The target is an ATP-dependent zinc protease from Endozoicomonadaceae, possibly a single domain of it.

Target sequence: MLCYIGLLLSAATSVATPDPSSSPQTCGGKTIVGPTVYVQIEEANQLYLARTDTGSTNVSLHAWDLQIDNPAKEMRDNLGKIVRFKTANEKGQQVTGRARIVDTVKIRSSNGSERRYVVELTIPYAGGRKVVEANLSEREKMTYPLLLGRNWLAGNYLVDVELPEFKP

Starting binder sequence: QRRRLRRYEGESVQGGDAEPVIVEAEEPFPDDPSDVRSYDLLVRRSEDAPARRLPNALVQRFEEDGQVRYLIAYNGEAYTVNAQ

All structures and binding outcomes described here come from computation, and none has been measured.

## Step 1: V13Q

Val13, in a binder loop, only grazes the target's Phe166. The V13Q variant is predicted to bind the target about as well as the parent sequence, and the change is not kept. Gln13 makes the same marginal contact, so its amide appears to find no partner here. Elsewhere, the binder's Asn75 loses contact with target Ala126.

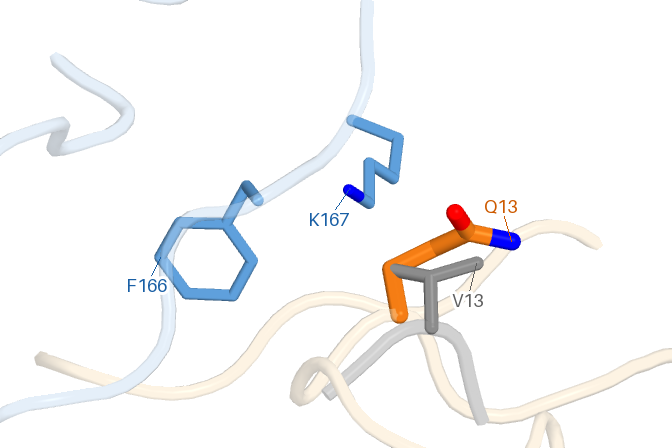
V13Q is shown near target Phe166 and Lys167, with the old side chain in gray, the new one in orange and target residues in blue. Dashes in these pictures mark polar contacts in a single prediction; the text follows the consensus of the predictions, so the two can differ.

## Step 2: R52I

Arg52, on the binder's fourth strand, makes slight contact with target Pro20. Were the binder to take on R52I, the predicted result would be a loss of binding, so arginine stays. Ile52 rests more fully against Pro20, and the contacts alone therefore do not explain the loss. A flexible, charged side chain may suit this serine-rich target loop better than a branched hydrocarbon.

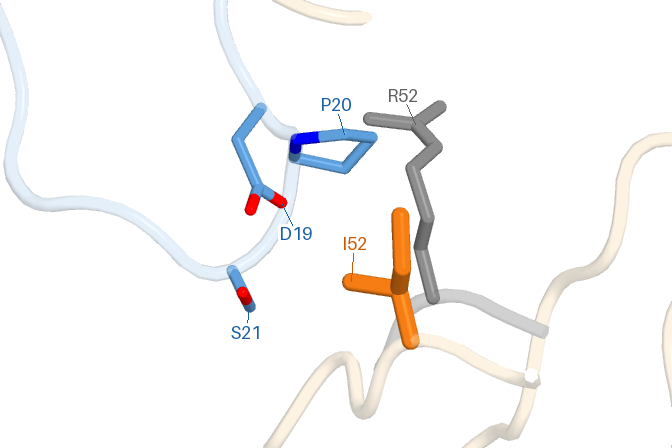
R52I is shown with target Asp19, Pro20 and Ser21.

## Step 3: E19L

The binder's Glu19 lies in a loop and has no lasting contact with the target. The computed outcome of E19L is no real change in binding, and the parent sequence stands. Leu19 is equally detached, which probably explains why exchanging a charge for a hydrophobic group matters so little.

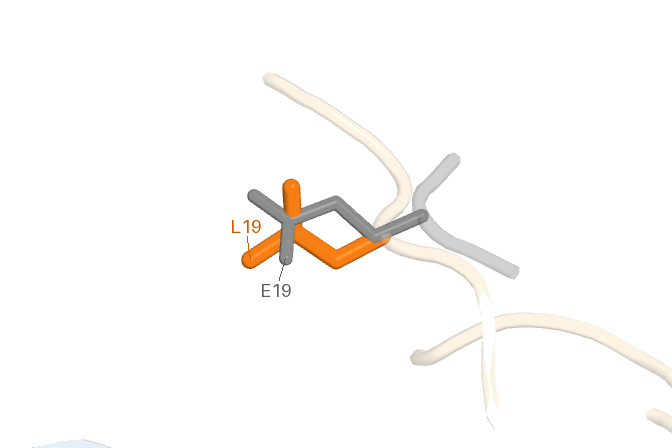
E19L is shown with no target residue close enough to be drawn.

## Step 4: N75V

Asn75, in the loop between the binder's fifth and sixth strands, lies against target Pro24 and Ala126. The N75V variant is predicted to bind the target better and becomes the parent sequence. Val75 keeps these contacts and adds target Tyr125, while the binder's Gln60 settles against target Gln46. Proline, alanine and a tyrosine ring offer a largely nonpolar surface, which likely suits valine better than an amide that must shed water to sit there.

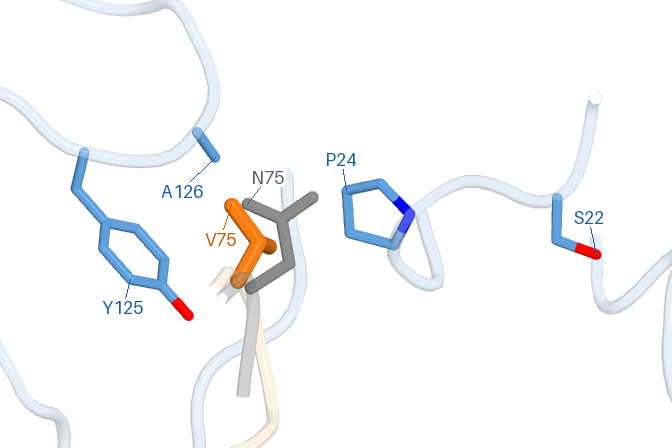
N75V is shown with target Ser22, Pro24, Tyr125 and Ala126.

## Step 5: V36N and E77Y

The binder's loop residue Val36 sits against target Asn45, Gln46 and Leu47, while Glu77, on the sixth strand, brushes target Phe166. Were the binder to take on V36N and E77Y together, the expected result would be weaker binding, and neither is kept.

Asn36 hydrogen-bonds to the backbone of Asn45 but gives up the valine's packing. Tyr77 lies along target Pro18, Asp19 and Pro20 and bonds to the Asp19 backbone. The binder also loses the Gln60 hydrogen bond to target Gln46 and the Phe62 contact with target Gln93. Lost packing around Leu47 may outweigh the additions, but the effects of the two changes cannot be separated.

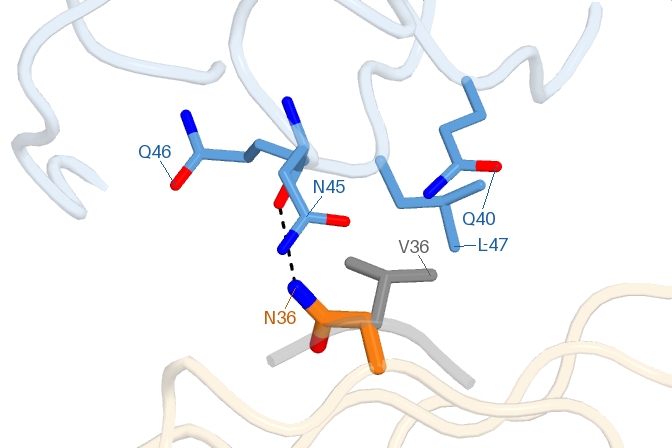
V36N is shown with target Gln40, Asn45, Gln46 and Leu47.

## Step 6: V13Q

V13Q is now made in the sequence carrying Val75, where the binder's Val13 lightly touches target Tyr38, Phe166 and Lys167. The predicted outcome is a gain in binding, and this variant becomes the parent sequence. Gln13 hydrogen-bonds to the backbone of Lys167 through both its side chain and its own backbone. Since the same change was neutral in step 1, its benefit seems to depend on the background, perhaps because the loop now sits within bonding reach of the target's C-terminal tail.

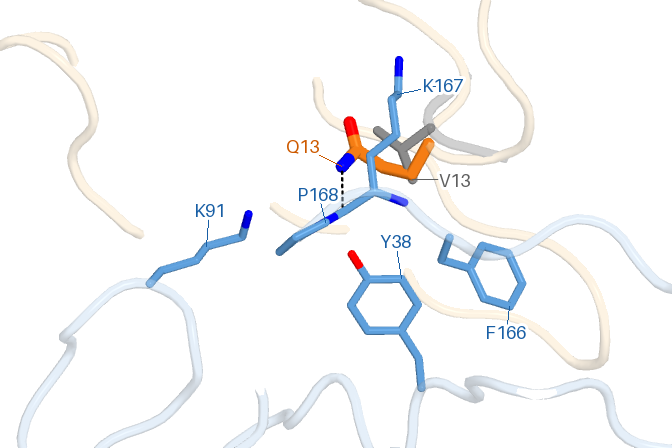
V13Q is shown with target Tyr38, Lys91, Phe166, Lys167 and Pro168.

## Step 7: F62L

Phe62, on the binder's fourth strand, rests against target Lys91 and Gln93. The F62L variant is modelled as binding about equally well and is not carried forward. Leu62 covers the same residues, suggesting that an aromatic ring is unnecessary. Other contacts shift in both directions. Target Gln93 gains the binder's Pro33 and trades a backbone hydrogen bond from Arg61 for one from Glu63. The binder's Gln13 turns its side chain from target Lys167 to Lys91, and Val36 loses a backbone bond to target Asn45.

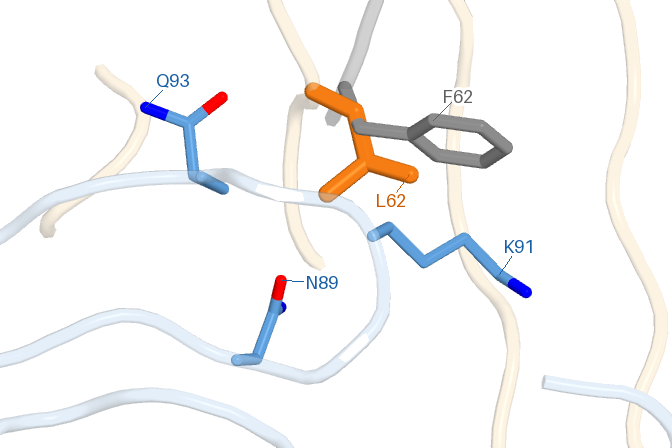
F62L is shown with target Asn89, Lys91 and Gln93.

## Step 8: S34V

Ser34, in a binder loop, hydrogen-bonds through its backbone to target Asn45. With S34V, the expected result would be no change in binding, so serine remains. Val34 only skims target Asn45 and Val95. The binder's Gln13 side chain also lets go of the target's Lys167 backbone, and Leu58 leaves target Gln40. These contacts may be individually dispensable, and the valine seems too far out to add useful packing.

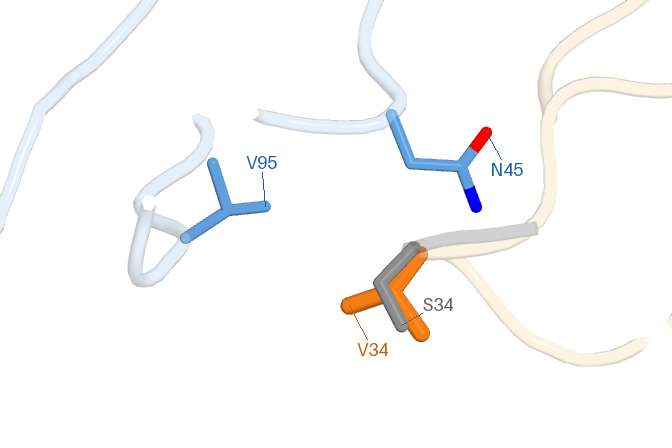
S34V is shown with target Asn45 and Val95.

## Step 9: Q60R

Gln60, on the binder's fourth strand, lies against target Gln46 and Leu47, hydrogen-bonding to the former and to the backbone of the latter. The computed outcome of Q60R is no real change in binding, and it is not adopted. Arg60 keeps its hold on Leu47 and forms a salt bridge with target Glu90, while the binder's Pro33 picks up target Gln46 and Gln93. The binder loses hydrogen bonds from Gln60 to target Gln46, from Gln13 to target Lys167 and from Val36 to target Asn45. Gains and losses plausibly cancel.

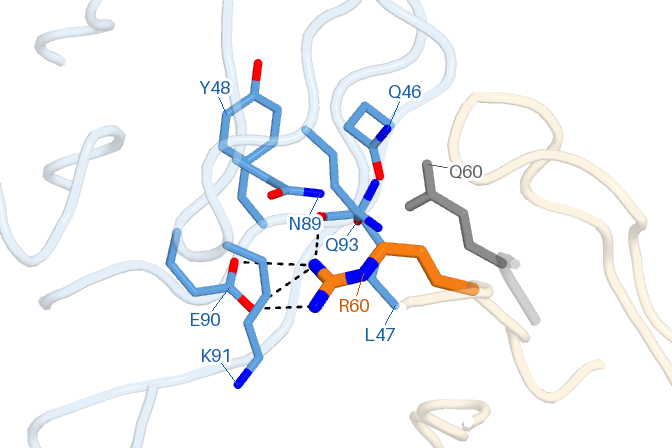
Q60R is shown with target Gln46, Leu47, Tyr48, Asn89, Glu90, Lys91 and Gln93.

## Step 10: Q60L

Q60L replaces the same binder glutamine, which bonds to target Gln46 and Leu47. This variant is predicted to bind about as well as the parent sequence, which is retained. Leu60 makes no side-chain hydrogen bonds but nestles among target Leu47, Lys91 and Gln93. The bonds from binder Gln13 and Val36 lapse as in step 9. Nonpolar contact apparently can substitute for the glutamine's polar interactions.

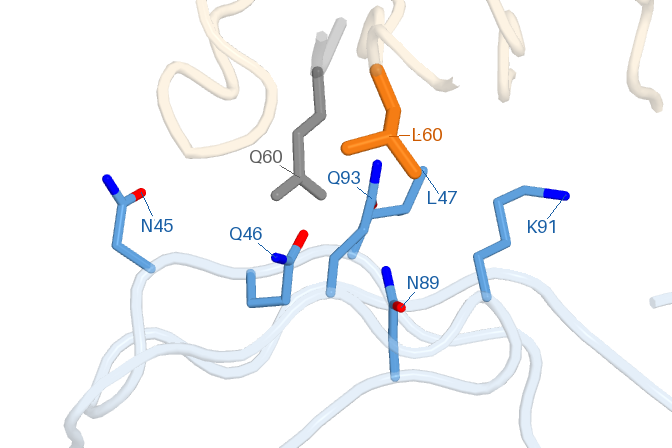
Q60L is shown with target Asn45, Gln46, Leu47, Asn89, Lys91 and Gln93.

## Step 11: R52K and Q60R

In the parent sequence, Arg52 now lies against target Ser22, and Gln60 engages target Gln46 and Leu47. Were the binder to take on both R52K and Q60R, predicted binding would be essentially unchanged, and the pair is set aside. Lys52 makes only slight contact with Ser22, and Arg60 again pairs with target Glu90. The binder's Gln13 and Gln14 release target Lys167 and Phe166, respectively. Because Q60R alone was neutral, lysine appears tolerable at position 52, consistent with a preference for a long, charged side chain.

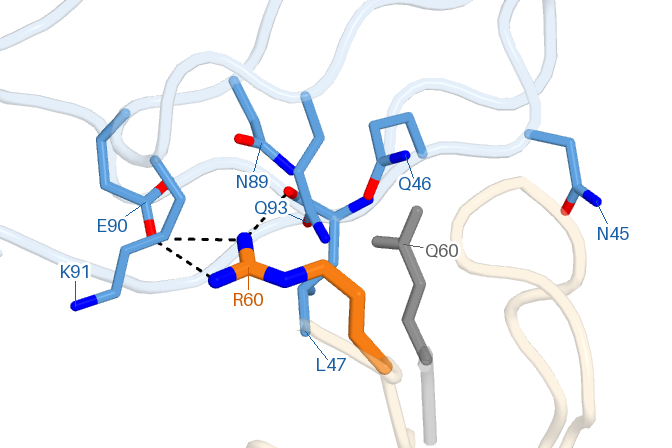
Q60R is shown with target Asn45, Gln46, Leu47, Asn89, Glu90, Lys91 and Gln93.

## Step 12: Q14Y and Y74H

The binder's loop residue Gln14 rests on target Phe166, and Tyr74, on the fifth strand, grazes target Ser22. The predicted outcome of Q14Y with Y74H is a loss of binding, and both are dropped. Tyr14 spans target Pro164 and Phe166, and binder Gln13 gains a hydrogen bond to target Tyr38, but His74 has no stable contact. The binder's Val36 and Gln60 both lose their packing against target Leu47. Uncovering that leucine could account for the loss, though neither change can be singled out.

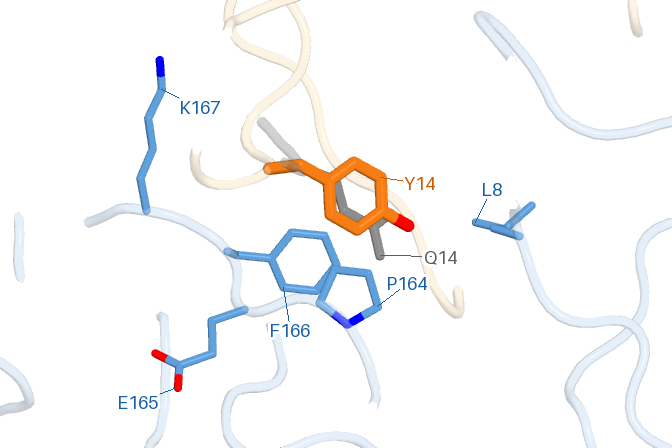
Q14Y is shown with target Leu8, Pro164, Glu165, Phe166 and Lys167.

## Step 13: Q60H

Q60H places an imidazole ring where the binder's glutamine bonds to target Gln46 and Leu47. The variant is predicted to bind the target worse, so Gln60 stays. His60 touches both residues without hydrogen-bonding to either. Binder Arg52 gains target Ser21, but binder Gln13, Val36 and Leu58 each lose contacts. Missing hydrogen bonds cannot be the whole reason, since leucine was tolerated. Histidine may fall short because it offers neither the polar bonds of glutamine and arginine nor the broader nonpolar contact of leucine.

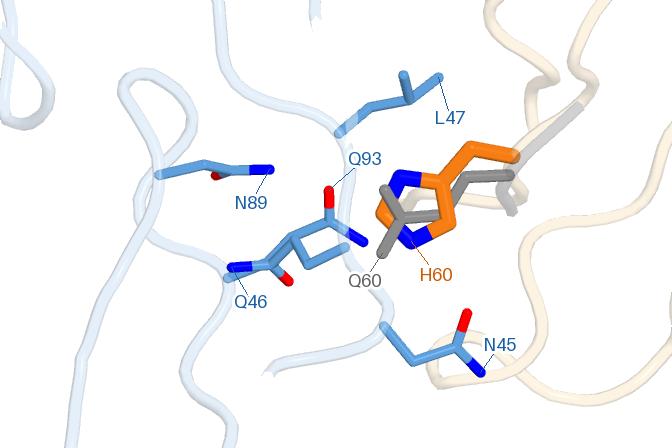
Q60H is shown with target Asn45, Gln46, Leu47, Asn89 and Gln93.

## Step 14: A18G and F62L

Ala18, in a binder loop, has a glancing contact with target Lys167, and Phe62 lies against target Lys91 and Gln93. Were the binder to take on A18G and F62L, the predicted result would be an improvement in binding, and this variant becomes the parent sequence.

Both new residues keep the contacts of the old ones. The binder's Gln13 now packs against and hydrogen-bonds to target Tyr38, and Pro33 meets target Gln93, while backbone bonds from binder Val36 and Arg61 disappear. F62L alone was neutral, so the gain seems to require Gly18, by itself or together with Leu62. Glycine's flexibility may help the loop bring Gln13 onto Tyr38.

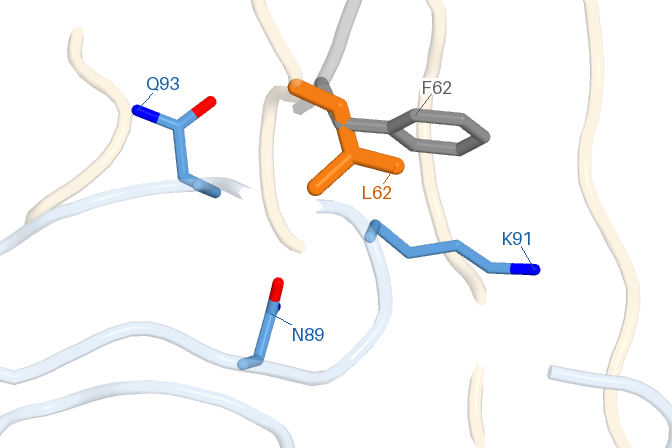
F62L is shown with target Asn89, Lys91 and Gln93.

## Step 15: L58V

Leu58, on the binder's fourth strand, sits against target Gln40 and Leu47. The computed outcome of L58V is a loss of binding, and leucine is retained. Val58 reaches only Leu47. The binder's Val36 also comes away from target Gln46 and Leu47, although Leu71 gains target Lys91. The shorter side chain probably leaves the cluster around Leu47 underfilled.

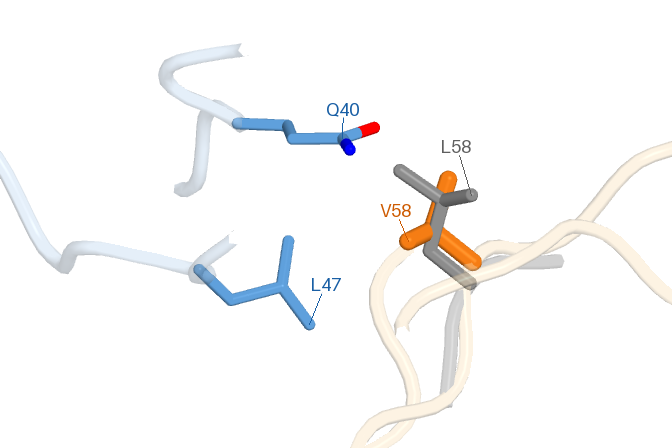
L58V is shown with target Gln40 and Leu47.

## Step 16: L58F

L58F enlarges the same binder residue beside target Gln40 and Leu47. The variant is predicted to bind the target far worse and is discarded. Phe58 still contacts both residues, and binder Val36 and Arg61 gain contacts with target Gln40 and Gln93, respectively. However, the binder loses the salt bridge from Glu11 to target Lys167 and the hold of Gln13 on target Tyr38. The local contacts do not explain so large a loss, but the bulky ring may displace the binder enough to disturb more distant interactions.

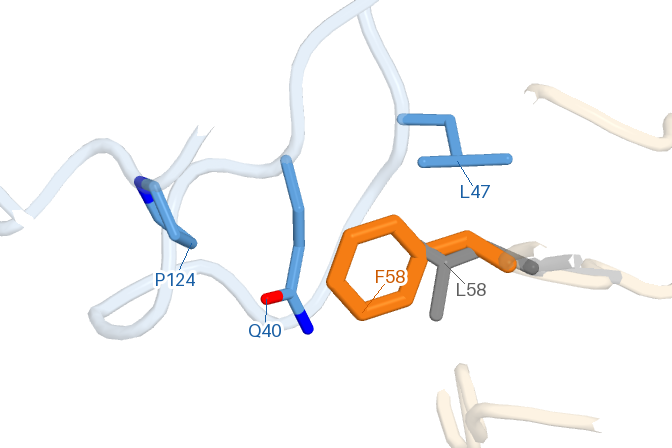
L58F is shown with target Gln40, Leu47 and Pro124.

## The best design and what the target favors

The best design is that of step 14, carrying V13Q, A18G, F62L and N75V. It is predicted to bind far better than the starting sequence, and its interface is modelled with confidence.

Final binder sequence: QRRRLRRYEGESQQGGDGEPVIVEAEEPFPDDPSDVRSYDLLVRRSEDAPARRLPNALVQRLEEDGQVRYLIAYVGEAYTVNAQ

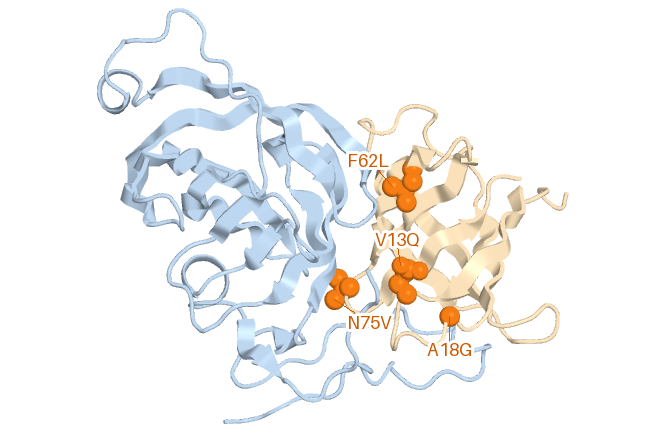
The whole final complex is shown with the target in pale blue, the binder in pale orange and the side chains that differ from the start as orange spheres.

The predictions favor a closely fitted nonpolar cluster over the target's Leu47 and Tyr38, supplied by binder Val36, Leu58, Leu71, Ala73 and Ala78, the last three untested here. Position 58 prefers leucine to either a smaller or a larger side chain. Binder position 75 favors a small hydrophobic residue facing target Pro24 and Ala126, next to the backbone hydrogen bond from binder Gly76 to target Tyr125.

Along the target's tail, the predictions favor polar partners. Binder Gln13 bonds to target Lys167, Tyr38 and Lys91, possibly helped by a flexible Gly18, and binder Glu11 pairs with the same Lys167. Binder position 60 accepts glutamine, arginine or leucine, position 62 accepts leucine or phenylalanine, and position 52 appears to suit a long, basic residue.

The changes to avoid, according to these predictions, are valine and especially phenylalanine at binder position 58, histidine at 60 and isoleucine at 52. More generally, variants that loosen the packing around target Leu47 tend to have weaker predicted binding, even when they add contacts at the edge of the interface.